Side-chain swaps in a minibinder against a bacterial DUF448 domain-containing protein

The starting design was a 91-residue minibinder that had no well-defined position on its target, a bacterial DUF448 domain-containing protein (possibly a single domain of it).

Target sequence: MANLKKILRTCIFCKGKFEQKELLRLKCKDKKLSLYDNLGRSFYVCEACILKFQTMNEKDYKKYEKPLCKECKNKDEYVIQLKEILTDVRYSKSL

Starting design: HIEGTPIRMRQDSRGNFIATARFRLGRERAAIEVRRRDRAQAFELALAAKNRAERIARRNPALRVQRFSERIRSLLFRSLMRQTRALLDQQ

Here is the predicted structure of the unmutated complex.
């Protein structure tokens, strides 16, 4: 049986290598973060880094701004935008 | 696993057409409802929203192949649906 070459992608935060199916795929659209929608360039975040976002405090968020600004080719508060993507809206809305 | 169902059409007592798209994104069940005075517009917007949500999920295999924890997949699914519904509000 022939061995197929695995295609790995790099998490923008920890620089770990993972298969695409182990990664969240994102893009910048109009200088804003969003889930990848099949248009343009994309980048990746692993589950370990997602979990850190859910438990880390704001002072730690600043060290993650640089990779996000690089991917979006823009300066903005992208850690906040990523946190919004990873937030359960159901708990933040009344009725 | 991403599969769609037909768009269900109904009309309410005030004459609005209501198009409902029900589909599955991995293990999550999704529904999009579009209400418009024009039947074709309601149908086409519901179908477009369904197709867009399915495209985004195909490009994020973690939503389908169960590599993330259930909690993270659920958060990402809800974020996908928010993103999809926000596009409908622009139309």
């Amino acid at each position: 049986m022939a061995n197929l070459k695995k295609i790995l992608r790099t998490c923008i935060f920890c620089k770990g290598k993972f298969e695409q199916k182990e990664l969240l795929r994102l893009k910048c659209k109009d200088k804003k973060l969003s889930l990848y929608d099949n248009l343009g360039r994309s980048f990746y975040v692993c589950e370990a880094c997602i979990l850190k976002f859910q438990t880390m405090n704001e002072k730690d968020y600043k060290k993650y701004e640089k990779p996000l600004c690089k991917e979006c080719k823009n300066k903005d508060e992208y850690v906040i935008q990523l946190k919004e993507i990873l937030t359960d809206v159901r708990y933040s809305k009344s009725l | 696993h991403i599969e769609g169902t037909p768009i269900r059409m109904r009309q309410d007592s005030r004459g609005n057409f209501i198009a409902t798209a029900r589909f599955r994104l991995g293990r999550e069940r999704a529904a999009i409802e579009v209400r418009r005075r024009d039947r074709a517009q309601a149908f086409e917007l519901a179908l477009a929203a369904k197709n867009r949500a399915e495209r985004i999920a195909r490009r994020n295999p973690a939503l389908r192949v169960q590599r993330f924890s259930e909690r993270i997949r659920s958060l990402l699914f809800r974020s996908l649906m928010r993103q999809t519904r926000a596009l409908l509000d622009q139309q």

All structures and outcomes described here are a model's predictions and have not been verified by experiment. Residues belong to the binder unless identified as the target's.

1. When R67D and Q83H were introduced into the starting design, predicted binding declined. The swaps reversed a loop charge and put an imidazole ring in helix 3. Neither design could be placed reliably on the target, so contacts offered no explanation.

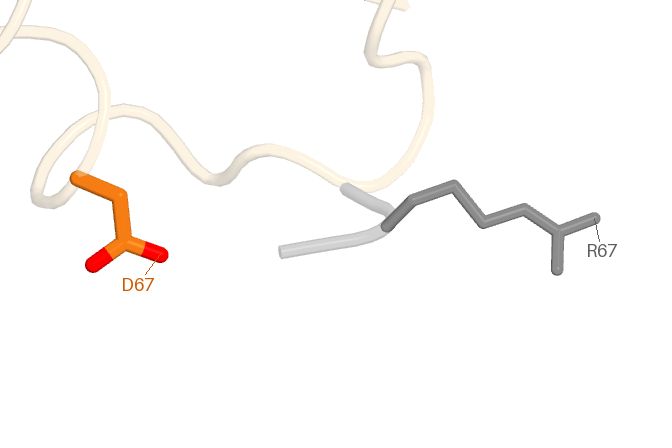
R67D, with the old binder overlaid on the new pose, the old side chain gray and the new orange; no target residue (otherwise blue) is near enough to draw. Dashes in these pictures mark polar contacts in a single prediction; the description keeps to bonds found in a majority of the models.

2. As a result of R59H and S79V, predicted affinity rose greatly, and this candidate became the current lead. The binder now had a defined position. His59 in helix 1 lay against target Tyr36 and Asn38, hydrogen-bonding to the latter, while Val79 in helix 3 met target Leu35 and Ile85. Valine plausibly suited that nonpolar pair better than serine, although the two swaps' contributions could not be separated.

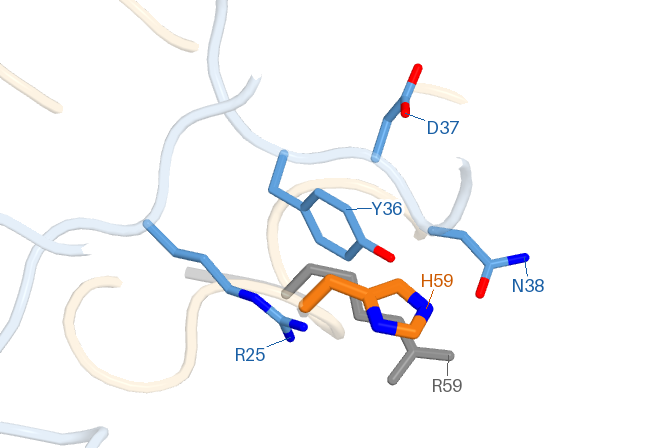
R59H beside target Arg25, Tyr36, Asp37 and Asn38.

3. With I56M and Q83R applied, modelled binding was sharply reduced. Ile56 in helix 1 had rested on target Leu35 and Asp37, while Gln83 had touched target Ser34 and Leu35 and hydrogen-bonded to the latter's backbone. The candidate had no dependable placement, perhaps because the longer side chains fitted this patch poorly.

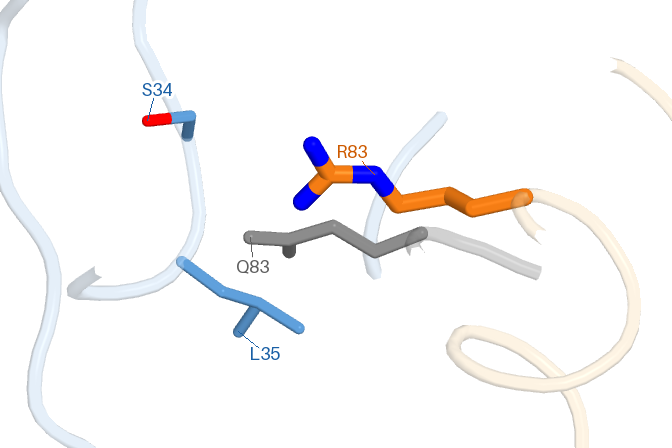
Q83R beside target Ser34 and Leu35.

4. When A62W and V65D entered helix 2, predicted binding fell steeply. Both original residues had contacted target Lys21. Trp62 additionally reached target Leu23 and Leu24, but Asp65 only grazed the lysine. Asn60, Pro61 and Phe68 lost packing, and Arg78 approached the like-charged target Arg90, suggesting that the added bulk or charge displaced the surrounding interface.

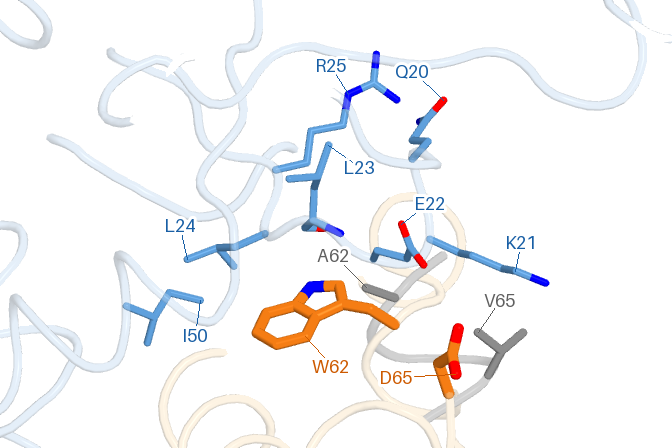
A62W and V65D near target Gln20 through Arg25 and Ile50.

5. As a result of H59R and F68Q, much of the computed affinity was lost, along with the defined binding position. The first swap removed the histidine bonded to target Asn38. The second removed a loop phenyl ring that had lain against target Glu22, Leu23, Leu24 and Glu47, a surface that glutamine probably covered less well.

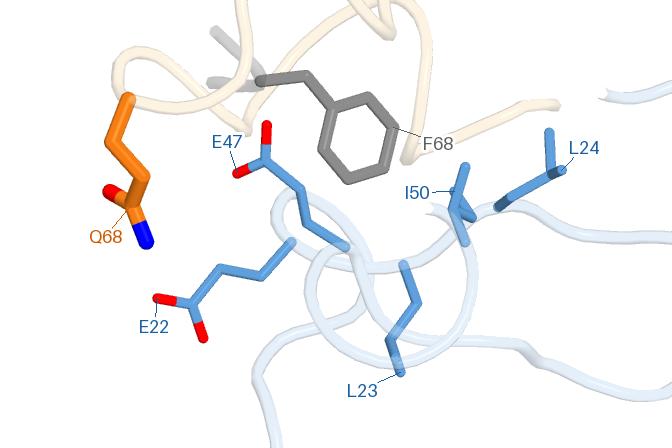
F68Q overlaid on the earlier pose, near target Glu22, Leu23, Leu24 and Glu47.

6. With H59E and Q83L applied, binding was predicted to be much weaker, and the binder's placement became uncertain. Glutamate replaced the ring that had rested on target Tyr36, and leucine's side chain could not reproduce the hydrogen bond from Gln83 to the target backbone. Either change could have been responsible.

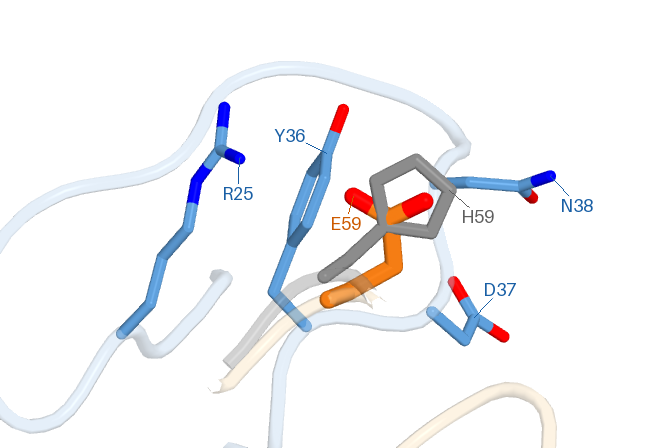
H59E beside target Arg25, Tyr36, Asp37 and Asn38.

7. When I72L and Q83H were made in helix 3, modelled binding declined greatly. Leu72 retained contact with target Glu47 and Ile50 but not Leu51. His83 touched target Ile85 instead of Ser34 and Leu35, forfeiting the backbone hydrogen bond. Pro61, Arg71 and Val79 also lost contacts, so the disturbance apparently extended beyond the swapped sites.

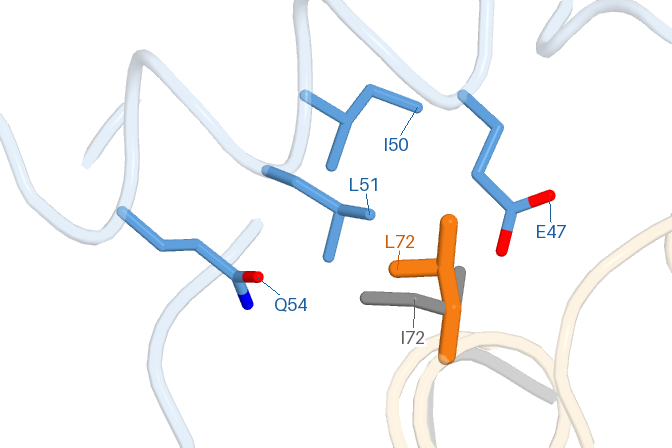
I72L beside target Glu47, Ile50, Leu51 and Gln54.

8. The swaps A62L and R71T brought a large loss of predicted affinity and left no reliable pose. Ala62 had sat against target Lys21, and Arg71 in helix 3 had hydrogen-bonded to target Gln54. Leucine, like tryptophan, may have been too bulky at position 62, while threonine lacked arginine's reach.

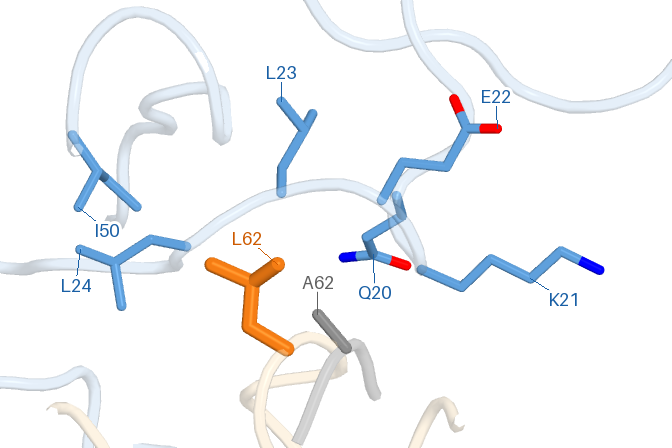
A62L near target Gln20 through Leu24 and Ile50.

9. With L75F and Q83R applied, expected binding was greatly reduced, and the model could not settle on an arrangement. Leu75 in helix 3 had contacted target Leu86 and Asp88. A rigid ring may have crowded that site, but the accompanying loss of Gln83 prevented a verdict on phenylalanine.

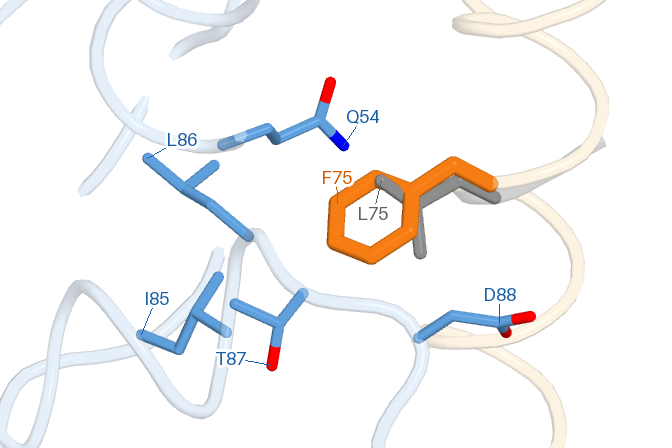
L75F near target Gln54 and Ile85 through Asp88.

10. When F68Q and Q83N were introduced, predicted binding dropped sharply, leaving the complex poorly defined. The aromatic contact with target Leu23 and Leu24 was again removed. Asparagine preserved the amide of Gln83 but, being one methylene shorter, might not have reached the backbone of target Leu35.

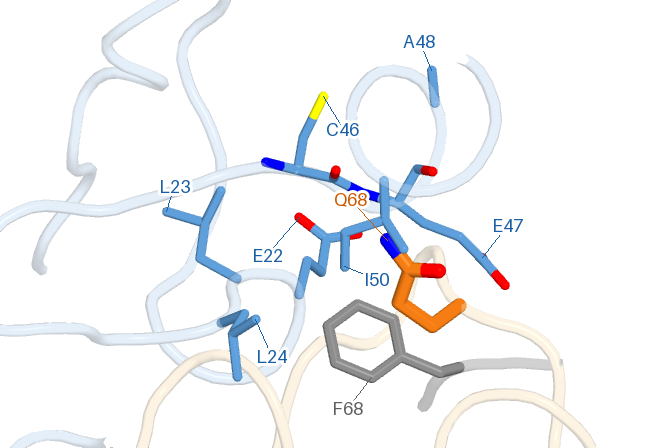
F68Q overlaid on the earlier pose, near target Glu22 through Leu24, Glu47 and Ile50.

11. As a result of R67Q and L76Y, computed affinity fell far below that of the current lead, and no trustworthy pose remained. Loop residue Arg67 had touched target Lys21 and formed a salt bridge with target Glu22, which neutral glutamine could not sustain. Leu76 in helix 3 had met target Leu24, where tyrosine was possibly too large or polar.

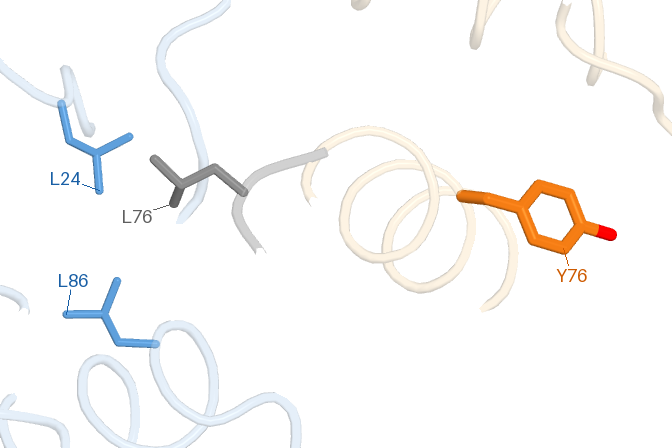
L76Y overlaid on the earlier pose, near target Leu24 and Leu86.

12. With R52I and P61Q applied, modelled binding was severely reduced and the binder's position was unresolved. Arg52 in helix 1 had only brushed target Asp37, whereas Pro61 had rested on target Gln20 and Lys21. Losing proline's rigidity at the start of helix 2 may have mattered, as may losing a positive charge near the aspartate.

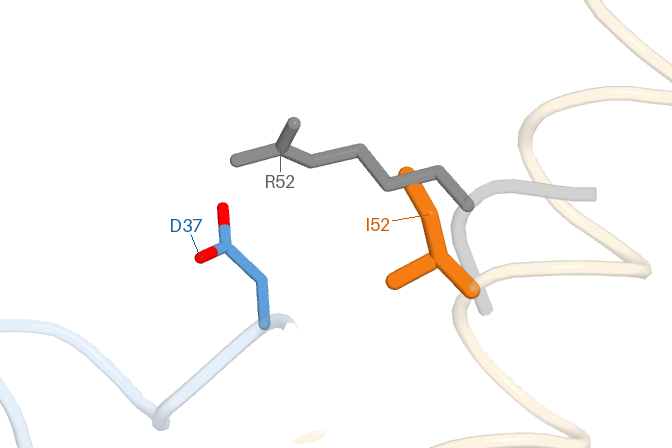
R52I overlaid on the earlier pose, near target Asp37.

13. When V65A and I72L were introduced, predicted binding improved, and this candidate became the current lead. Ala65 still touched target Lys21, and Leu72 kept target Glu47 and Ile50 while releasing Leu51. Arg67 gained packing against target Glu22, but Arg71 lost its hydrogen bond to target Gln54. These exchanges did not clearly explain the gain, though the result implicated Q83H in the decline of candidate 7.

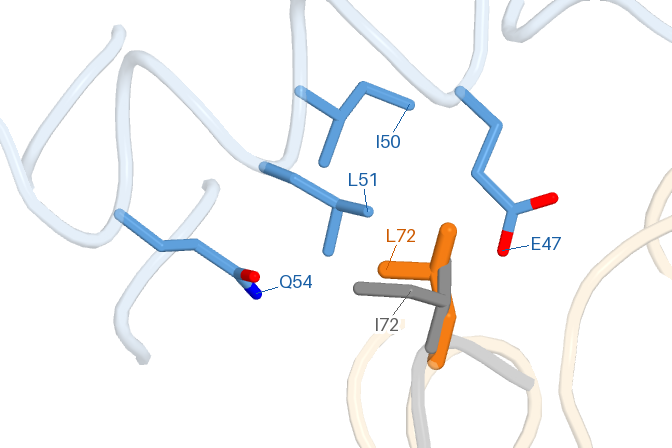
I72L near target Glu47, Ile50, Leu51 and Gln54.

14. The swaps R78M and Q83V cost a great deal of predicted affinity and left the placement uncertain. Arg78 in helix 3 had made no consistent target contact. The likelier cause was therefore Val83, whose short nonpolar side chain could not hydrogen-bond to the target strand at Leu35.

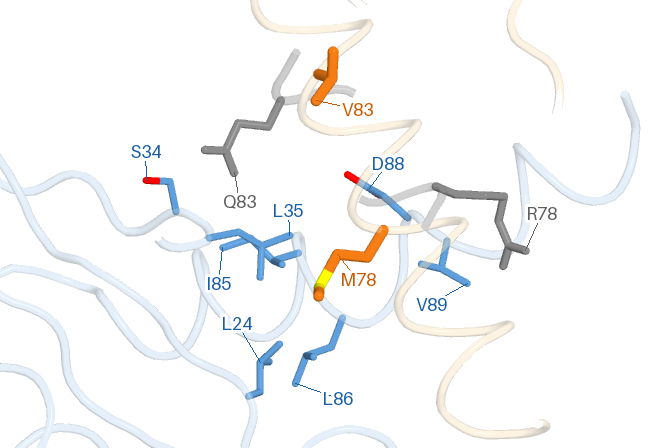
R78M and Q83V near target Ser34, Leu35, Ile85 and Asp88.

15. With N60Y and R78K applied, binding was expected to be far weaker, and no dependable pose emerged. Loop residue Asn60 had hydrogen-bonded to the backbone of target Arg25 and Tyr36. Bulky tyrosine probably could not replace that compact bridge, whereas Lys78 conserved the charge at a position without regular contacts.

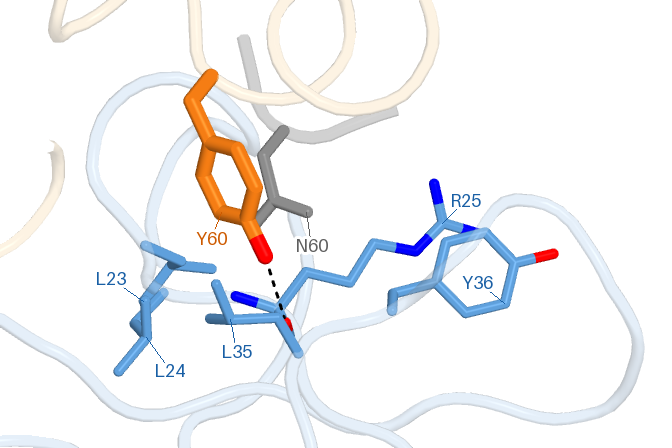
N60Y near target Leu23, Leu24, Arg25, Leu35 and Tyr36.

16. When H59E and S69R entered the current lead, modelled binding declined steeply. Glu59 formed a salt bridge with target Arg25 but lacked histidine's hydrogen bond to target Asn38. Loop position 69 exchanged a backbone hydrogen bond to target Glu47 for salt bridges with target Glu22 and Glu47. Asn60 and Arg67 lost packing, suggesting that the new charge pairs did not compensate for a disturbed fit.

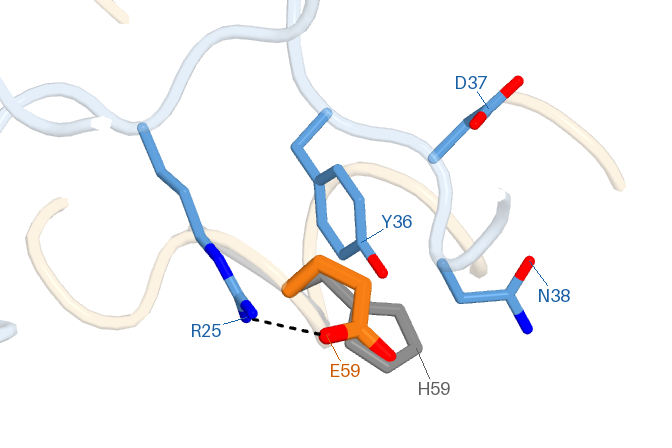
H59E near target Arg25 and Tyr36 through Asn38.

17. As a result of R52N and Q83L, much predicted affinity was lost. Arg52 had formed a salt bridge with target Asp37 in the current lead, and Gln83 had bonded to target Leu35; neither replacement kept a lasting contact. Ala62 and Arg67 also slipped off target Lys21. New hydrogen bonds from Arg55 and Arg82 to the target backbone were apparently insufficient compensation.

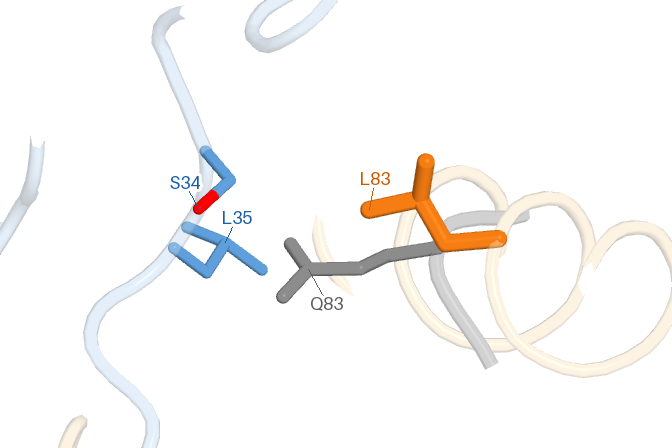
Q83L beside target Ser34 and Leu35.

Candidate 13 was the best design overall. It carried R59H, V65A, I72L and S79V, had a confidently modelled interface, and was predicted to bind far better than the start.

Final design: HIEGTPIRMRQDSRGNFIATARFRLGRERAAIEVRRRDRAQAFELALAAKNRAERIARHNPALRAQRFSERLRSLLFRVLMRQTRALLDQQ

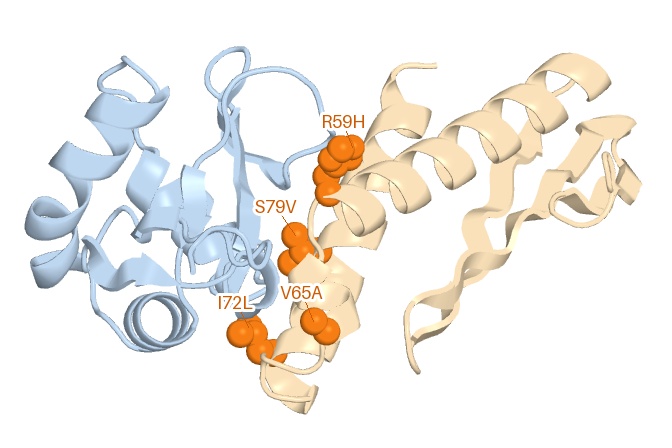
The final complex, with the target pale blue, the binder pale orange and side chains differing from the start as orange spheres.

The predictions favored a nonpolar core: aromatic Phe68 against target Leu23 and Leu24, and aliphatic Ile56, Leu72, Leu75, Leu76, Val79 and Leu80 across target Leu24, Leu35, Ile50, Ile85 and Leu86. Around it, they favored hydrogen bonds from His59 to target Asn38 and from the amides of Asn60 and Gln83 to the target backbone. Arg52, Arg67 and Arg82 paired with target Asp37, Glu22 and Asp88, respectively, while compact Pro61, Ala62 and Ala65 fitted beside target Gln20 and Lys21.

Because swaps came in pairs, single-position preferences remained inferences. The most consistent was for Gln83, since every candidate replacing it fared worse. The predictions also disfavored candidates with added bulk at positions 60, 62, 75 or 76, charge at 59 or 65, or glutamine in place of the ring at 68, as well as new salt bridges gained at the expense of existing hydrogen bonds and packing.